User: The target is a CdiI C-terminal domain-containing protein from Actinomycetes.

Target sequence: MDLIFWTVADYSRSWERALRELEASDNSTSCLISSITDPETANFIFCWPIYREGESVHVQNSIIFLDGLEEEFNPQEPWRYVEARSLVDEDGNQISEWSTTVSEVRRFRESIGGQ

Starting nanobody, numbered sequentially along the chain: QVQLQESGGGSVQAGGSLTLSCAASGYTLSFKSIGWFRQAPGKENEGVAAIMMAFGPTTYADSVKGRFTISRDNAKDTVYLRMNSLKPEDTAIYYCASLKQFSLGEGYADYWGQGTQVTVSS

Folding the sequences together gives this model.
């Protein structure tokens, strides 16, 4: 987690928005920015795409490549850059995925004072 | 920056148990992934286990799966590695590290502790 561009408070606000987006439906997609440097000079940022299926939440590792975007990067809505859930990438390599629950996500939000 | 401090290393006989701790000071770990790595003499550094502090997903190297358990206490900014059924091949210096990605690859580690020695005698 890079803290030169974003403070801990900035990450917390970003995650609160992303987790609210995840809870919008029981079949939703969102994205947690795990490390960000200045988007005007950086080539990419690190993130965790999150995919909700009912009470299950699946988490992946990803990178948002800033040079490939057709529009200016919006760090307030990182879920706009997330691909549909897949267990293989376009080159046929396996994408690592982990699972948690909506209950664990809610417990985390309560622990940081979100709701 | 992040300062990580390992503790709990020591000597134990094969079949024994140890619990390692990794504590952060001056910083919250709640938004991070934390991993344990180990290096035996003459061997490459090896990812052992990792945890996503927020939601609790864990991952383990095949060599320790079923024997080691990683856990967290977010209120204390601390990660634990409980090591059961220890074998001589588990002898190594164990390091905790913060991770840019949720992975056992050392290339994703950005801040390292100083290490703690674990010695398992037959």
């Amino acid at each position: 987690m890079d803290l030169i561009f974003w403070t801990v408070a900035d990450y917390s606000r970003s995650w609160e928005r992303a987790l609210r987006e995840l809870e919008a439906s029981d079949n939703s997609t969102s994205c947690l920015i795990s490390s960000i440097t200045d988007p005007e000079t950086a080539n990419f940022i690190f993130c965790w795409p999150i995919y909700r299926e009912g009470e299950s939440v699946h988490v992946q590792n990803s990178i948002i490549f800033l040079d490939g975007l057709e529009e200016e990067f919006n760090p307030q809505e990182p879920w706009r850059y997330v691909e549909a859930r897949s267990l293989v990438d376009e080159d046929g390599n396996q994408i690592s995925e982990w699972s948690t629950t909506v209950s664990e996500v809610r417990r985390f939000r309560e622990s940081i004072g979100g709701q | 920056q992040v300062q990580l401090q390992e503790s709990g290393g020591g000597s134990v006989q094969a079949g024994g148990s140890l619990t390692l701790s990794c504590a952060a000071s001056g910083y919250t770990l709640s938004f991070k992934s934390i991993g344990w790595f180990r290096q035996a003499p003459g061997k490459e550094n090896e990812g052992v286990a990792a945890i996503m502090m927020a939601f609790g997903p864990t991952t383990y190297a095949d060599s320790v799966k079923g024997r080691f358990t990683i856990s967290r206490d977010n209120a204390k900014d601390t990660v634990y590695l409980r090591m059961n059924s220890l074998k001589p091949e588990d002898t190594a210096i164990y390091y905790c590290a913060s991770l840019k990605q949720f992975s056992l690859g050392e290339g994703y580690a950005d801040y390292w502790g100083q290490g703690t020695q674990v010695t398992v005698s037959s």

All structures and binding changes here come from computational prediction, not from experiment.

What does S33N do to the binder?

Model: Ser33, in the binder's CDR1, rests against the target's Trp48. The substitution gives a poorer predicted binder. Asn33 keeps that contact, but the binder's Met52 shifts from Trp48 to the target's Trp98. The larger side chain may crowd its neighbors.

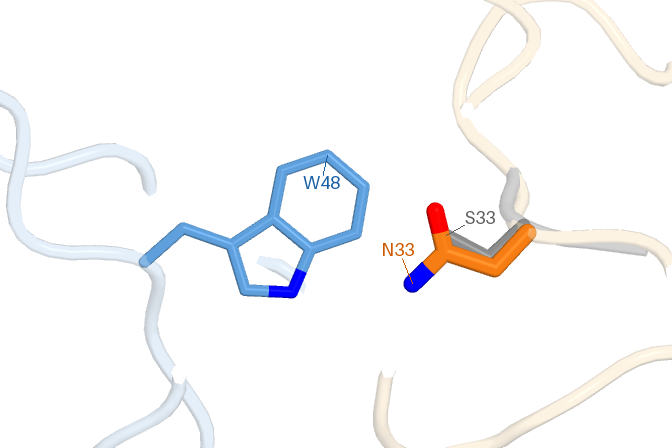
S33N beside the target's Trp48, with the old side chain in gray, the new one in orange and target residues in blue. Throughout, dashed lines are the polar contacts of just the one model drawn; only those that persist from model to model count as bonds in the text.

User: What about F31W?

Model: Phe31, also in CDR1, lies among the target's Met1, Val8, Ser12, Trp15, Phe108 and Ile112, a largely hydrophobic and helical patch. The change is computed to be unfavorable. Trp31 keeps these partners except Met1, so its double ring may simply fit the space less well.

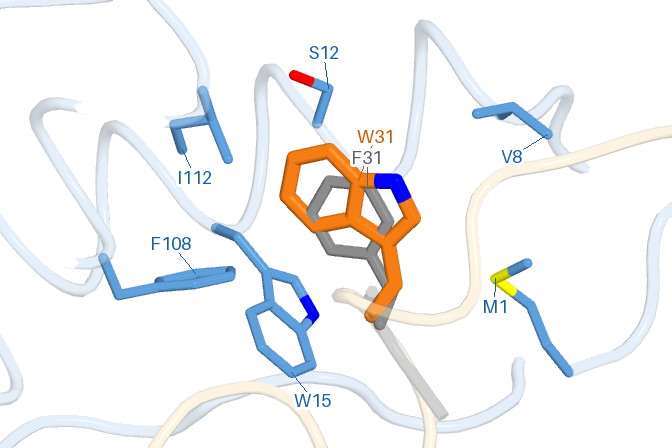
F31W with the target's Met1, Val8, Ser12, Trp15, Phe108 and Ile112.

User: How does Y27W fare?

Model: Tyr27 in CDR1 leans on the target's Leu3 and Val8. Predicted binding is about the same. Trp27 only grazes Leu3, and the binder's Pro57 loses contact with the target's Trp98. The packing of Tyr27 seems to contribute little, and the parent stays as it is.

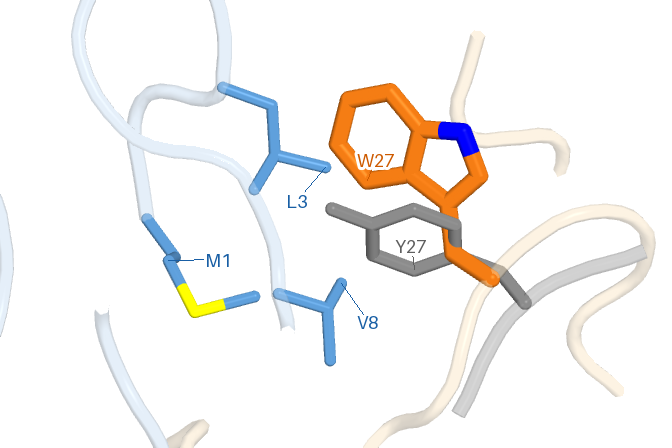
Y27W near the target's Met1, Leu3 and Val8.

User: And T59A?

Model: Thr59 in CDR2 makes only glancing contact with the target's Trp98. The substitution is computed to be neutral. Ala59 brushes the same residue, which suggests that the threonine's hydroxyl and methyl groups do little for the interface.

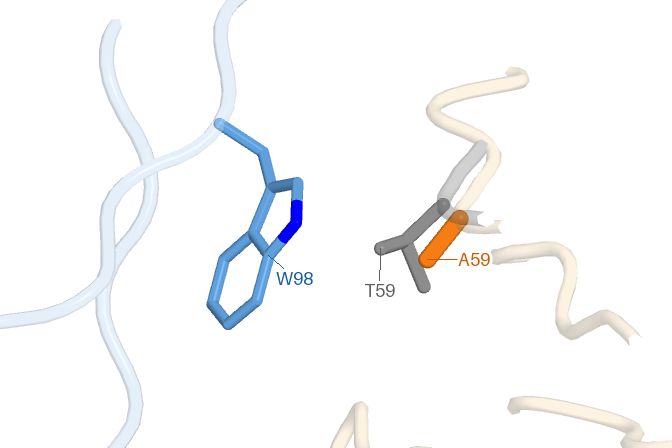
T59A beside the target's Trp98.

User: What happens with D110E?

Model: Asp110 in CDR3 just reaches the target's Met1. This design is a better predicted binder and becomes the parent. Glu110 hydrogen-bonds to Ser35 on a target strand, probably because an extra methylene gives the same charged group more reach. The binder's Phe31 also gains the target's Tyr11 and its Phe102 gains Trp48, while Tyr27 leaves Leu3. The benefit may therefore extend beyond the new bond.

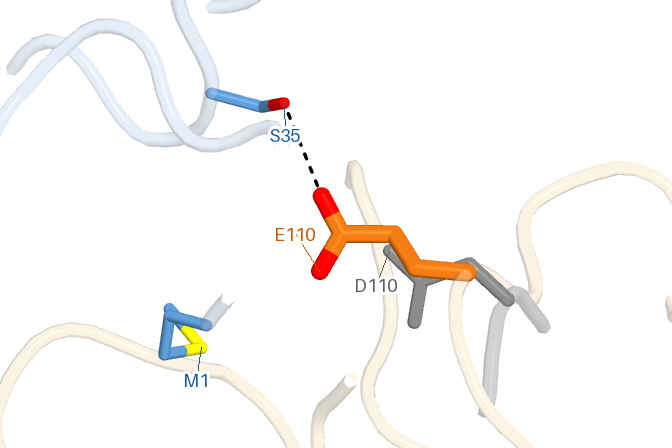
D110E with the target's Met1 and Ser35.

User: With Glu110 in place, what does F31Y do?

Model: In this parent, Phe31 contacts the target's Tyr11, Ser12, Trp15, Phe108 and Ile112. Predicted binding is essentially unchanged. Tyr31 preserves all of that packing and adds a hydrogen bond to Ser12. The shared six-membered ring is probably what counts, and the new bond may only repay the cost of taking the hydroxyl out of water. Phe31 stays.

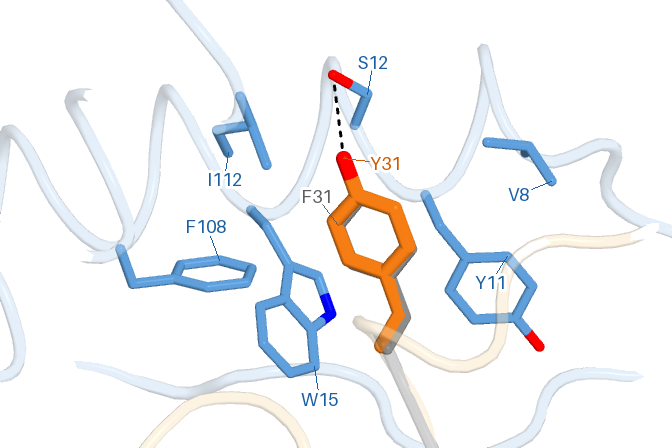
F31Y among the target's Val8, Tyr11, Ser12, Trp15, Phe108 and Ile112.

User: And F31E?

Model: This replaces the same ring, set against the target's Tyr11, Ser12, Trp15, Phe108 and Ile112, with a carboxylate. It is computed to be strongly unfavorable. Glu31 hydrogen-bonds to Ser12 and still touches Trp15, but loses the rest. New contacts from the binder's Lys32 and Glu110 to the target's Met1 do not compensate. Lost hydrophobic packing and a charge in nonpolar surroundings are the likely causes.

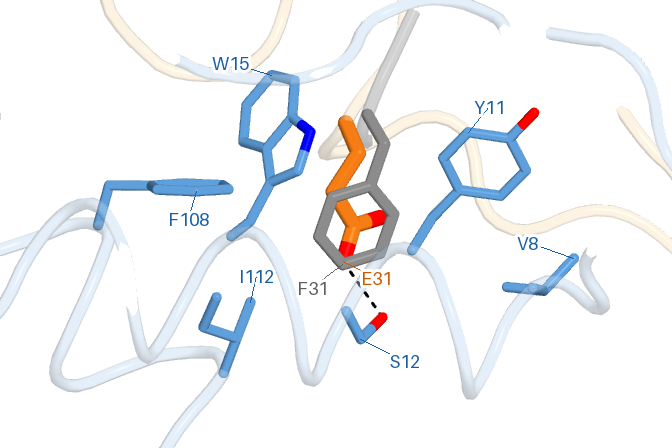
F31E with the target's Val8, Tyr11, Ser12, Trp15, Phe108 and Ile112.

User: What is the effect of K100L?

Model: Lys100 in CDR3 lies along the target's Ser35 and Phe46, and its backbone hydrogen-bonds to Ser34. The design is neither a better nor a poorer predicted binder. Leu100 keeps the backbone bond and Phe46, so the positive charge appears dispensable. Several other contacts rearrange without net effect, including Glu110, which trades the target's Ser35 for the backbone of Met1.

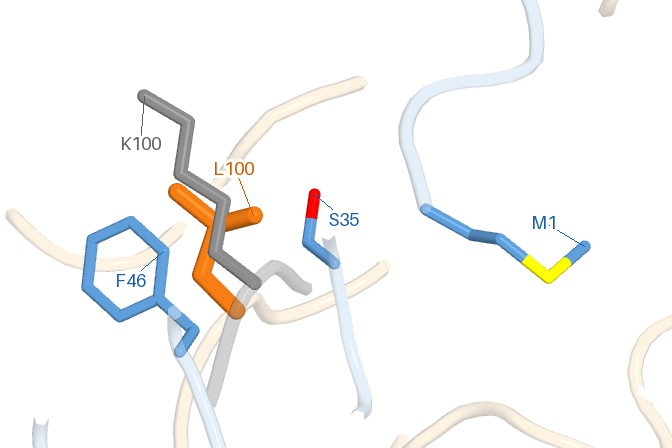
K100L near the target's Met1, Ser35 and Phe46.

User: How about Y27F?

Model: In the current parent, Tyr27 touches the target's Ile4. Removing its hydroxyl is computed to make little difference. Phe27 skims Val8, and the binder's Lys32 gains a hydrogen bond to the backbone of the target's Ser34. As with tryptophan, the ring changes partners without consequence, suggesting a loosely held edge of the interface.

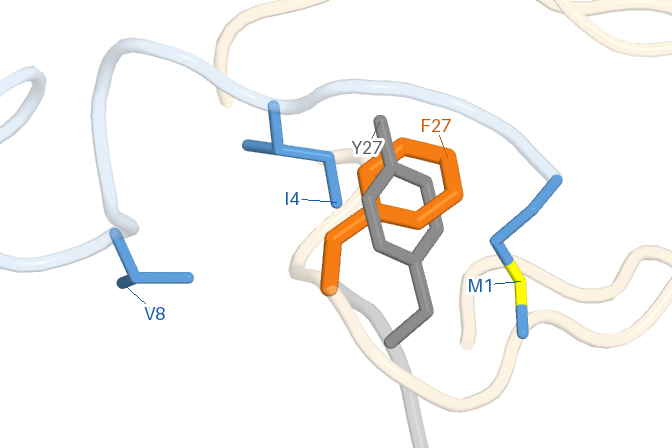
Y27F near the target's Met1, Ile4 and Val8.

User: What does K100R do?

Model: It keeps the charge of Lys100, which contacts the target's Ser35 and Phe46 and bonds to Ser34 through its backbone. Predicted binding stays level. Arg100 retains all of this and adds a hydrogen bond to Ser35. Lysine, leucine and arginine share the backbone bond and a nonpolar stretch against Phe46, which probably matter more than the tip of the side chain.

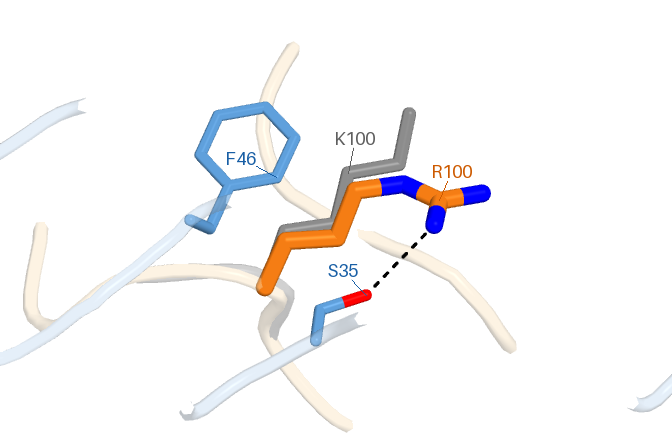
K100R with the target's Ser35 and Phe46.

User: What about F31W on the parent that carries Glu110?

Model: Here Phe31 sits against the target's Tyr11, Ser12, Trp15, Phe108 and Ile112. The result is a much poorer predicted binder. Trp31 exchanges Tyr11 for Val8, and CDR3 contacts change too: Lys100 leaves the target's Ser35 and Phe102 leaves Trp48, although Gln101 gains a hydrogen bond to Trp48. The bulkier ring may push the binder into a less suitable position.

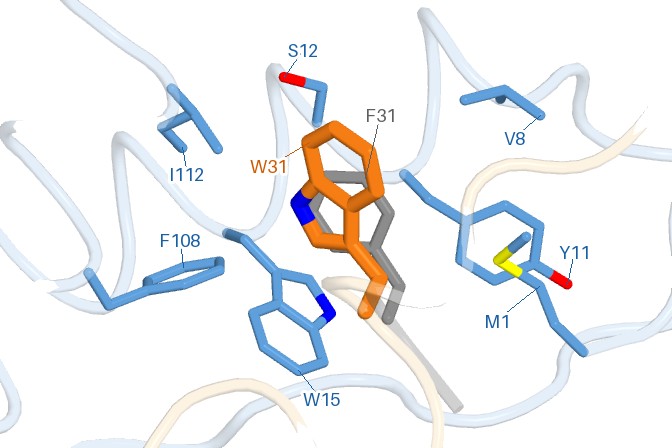
F31W with the target's Met1, Val8, Tyr11, Ser12, Trp15, Phe108 and Ile112.

User: And F31K?

Model: A flexible, positive side chain replaces the ring that spans the target's Tyr11, Ser12, Trp15, Phe108 and Ile112. The substitution is computed to be highly unfavorable. Lys31 keeps Tyr11, Ser12 and Trp15 and hydrogen-bonds to Ser12, but misses Phe108 and Ile112. The binder's Glu110 also loses its bond to the target's Ser35. With both charges faring badly, the patch seems to need a ring's broad nonpolar face.

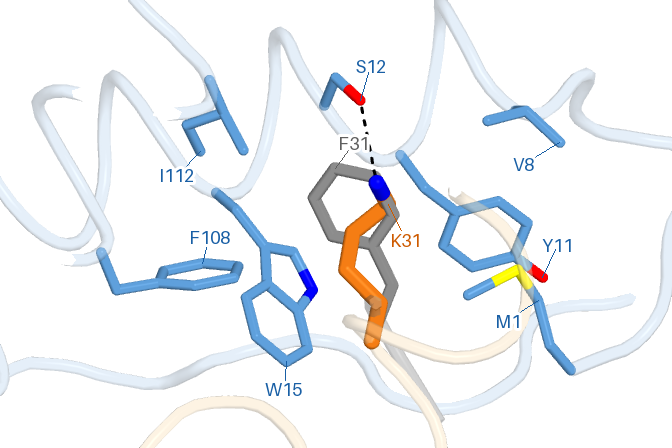
F31K among the target's Met1, Val8, Tyr11, Ser12, Trp15, Phe108 and Ile112.

User: How does M52V turn out?

Model: Met52 in CDR2 lies against Trp48 and Val59 on the target's strands. This design is a far poorer predicted binder. Val52 touches Trp48 and Trp98 but not Val59, and the binder's Ala54 loses the target's Trp15. Valine is hydrophobic too, so the likely problem is shape: a short, branched side chain cannot reach where the long, flexible methionine does.

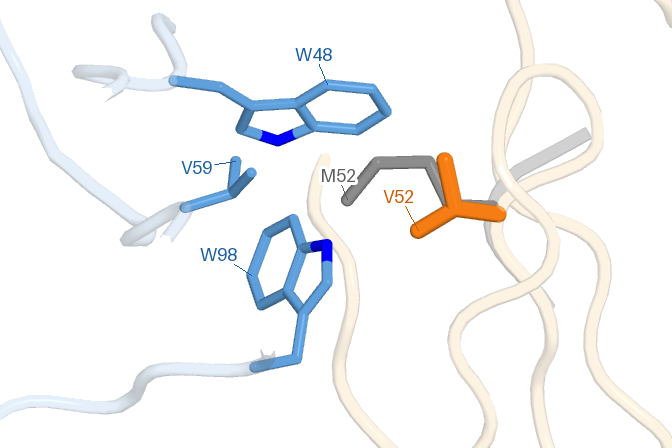
M52V with the target's Trp48, Val59 and Trp98.

User: What about T58R?

Model: Thr58 in CDR2 has only marginal contact with the target's Trp98. The computed effect is negligible. Arg58 remains just as marginal and finds no new partner, so this side chain probably points mostly toward solvent.

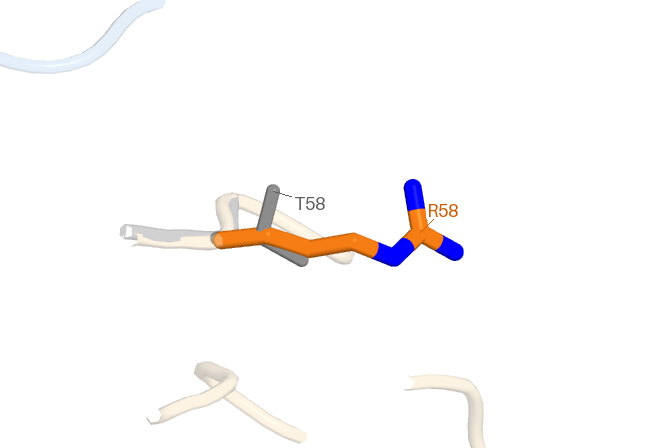
T58R, with no target residue close enough to be drawn.

User: And P57L?

Model: Pro57 in CDR2 rests on the target's Trp98 and Thr100. The substitution is computed to be favorable, and the parent now carries D110E/P57L. Leu57 keeps Trp98 and exchanges Thr100 for Val59, while the backbone of the binder's Phe55 loses its hydrogen bond to Thr100. Leucine's longer hydrophobic side chain probably covers this strand surface well enough to outweigh that loss. Replacing proline may also let the loop relax.

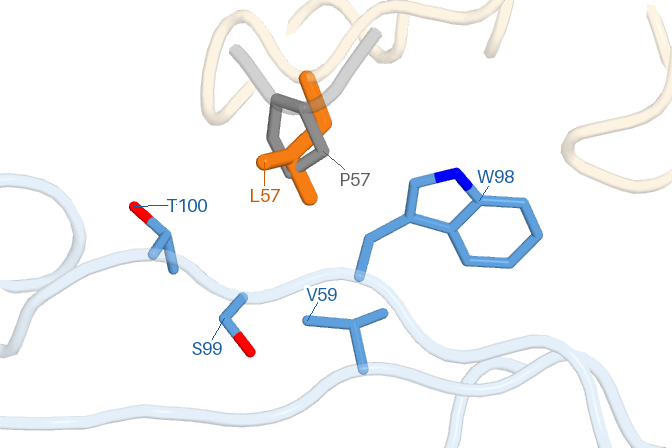
P57L with the target's Val59, Trp98, Ser99 and Thr100.

User: What does S33L do to this parent?

Model: Ser33 still sits against the target's Trp48. Leucine there makes a much poorer predicted binder. Leu33 touches Trp48, but contacts fall away across all the CDRs: Phe31 loses the target's Tyr11, Phe55 loses Thr100, and Lys100 loses its backbone bond to Ser34. A hydrophobic group would normally suit tryptophan, so the likely trouble is lack of room.

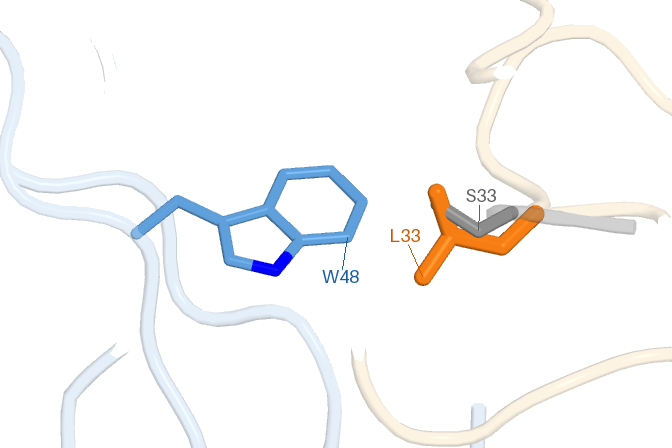
S33L beside the target's Trp48.

User: And S33T?

Model: This adds a methyl group to the serine facing the target's Trp48. It is computed to be neutral. Thr33 keeps that contact and the rest of the interface holds, presumably because threonine is still small and retains a hydroxyl. The parent keeps Ser33.

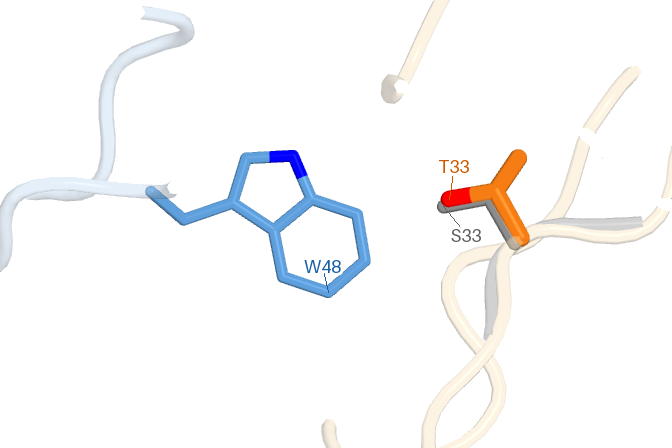
S33T beside the target's Trp48.

User: What happens with F31S?

Model: Phe31 now contacts the target's Val8, Tyr11, Ser12, Trp15, Phe108 and Ile112. The change is computed to be very unfavorable. Ser31 only brushes Met1 and Trp15, while the binder's Thr28 loses the target's Val8 and Phe55 loses Thr100. Serine brings no charge, so leaving the patch unfilled appears costly in itself.

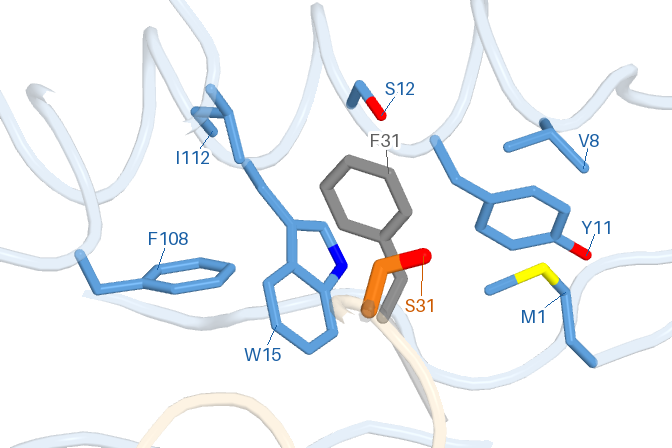
F31S with the target's Met1, Val8, Tyr11, Ser12, Trp15, Phe108 and Ile112.

User: How does S33I fare?

Model: It puts a branched hydrocarbon in place of the serine against the target's Trp48. The design is a far poorer predicted binder. Ile33 still meets Trp48, but the binder's Phe102 no longer does, and Thr28 and Phe31 lose the target's Val8 and Tyr11, respectively. Threonine branches at the same carbon and is tolerated, so extra bulk, perhaps together with the missing hydroxyl, is the more likely cause.

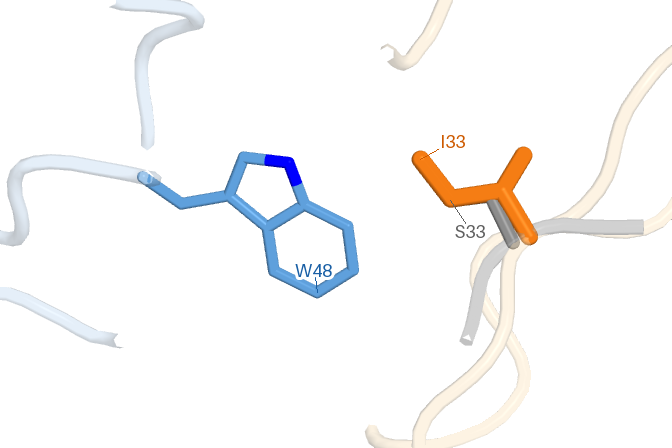
S33I beside the target's Trp48.

User: Which design is best overall, and what does this target want from a binder?

Model: The best design carries D110E/P57L. It is a much better predicted binder than the starting nanobody, and its interface is modelled with confidence.

Final sequence: QVQLQESGGGSVQAGGSLTLSCAASGYTLSFKSIGWFRQAPGKENEGVAAIMMAFGLTTYADSVKGRFTISRDNAKDTVYLRMNSLKPEDTAIYYCASLKQFSLGEGYAEYWGQGTQVTVSS

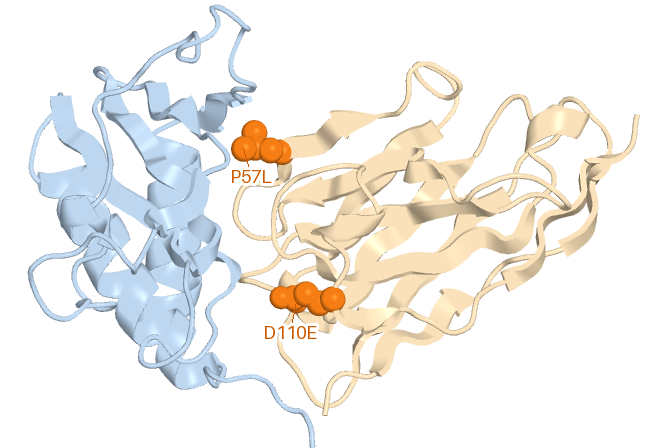
The final complex, with the target in pale blue, the binder in pale orange and the side chains changed by D110E/P57L as orange spheres.

The predictions favor a six-membered aromatic ring at binder position 31, phenylalanine or tyrosine, filling the helical patch around the target's Tyr11, Trp15, Phe108 and Ile112. On the target's strands, they favor a small serine or threonine at binder position 33 against Trp48, methionine at 52 reaching Trp48 and Val59, and leucine at 57 covering Val59 and Trp98. At 110, they prefer glutamate, which can reach the target's Ser35, to aspartate.

The binder's Phe55, Gln101 and Phe102 also make extensive modelled contacts, and its framework Arg72 forms a salt bridge with the target's Glu104, but no substitution tests their importance. Binder positions 27, 58, 59 and 100 accept the replacements tried with no predicted gain.

The predictions argue against tryptophan, serine or a charge at 31, side chains larger than threonine at 33, and shortening 52 to valine. An added hydrogen bond alone, as with Tyr31 or Arg100, brings no computed advantage. Above all, they favor side chains whose size and shape match the target's hydrophobic surfaces.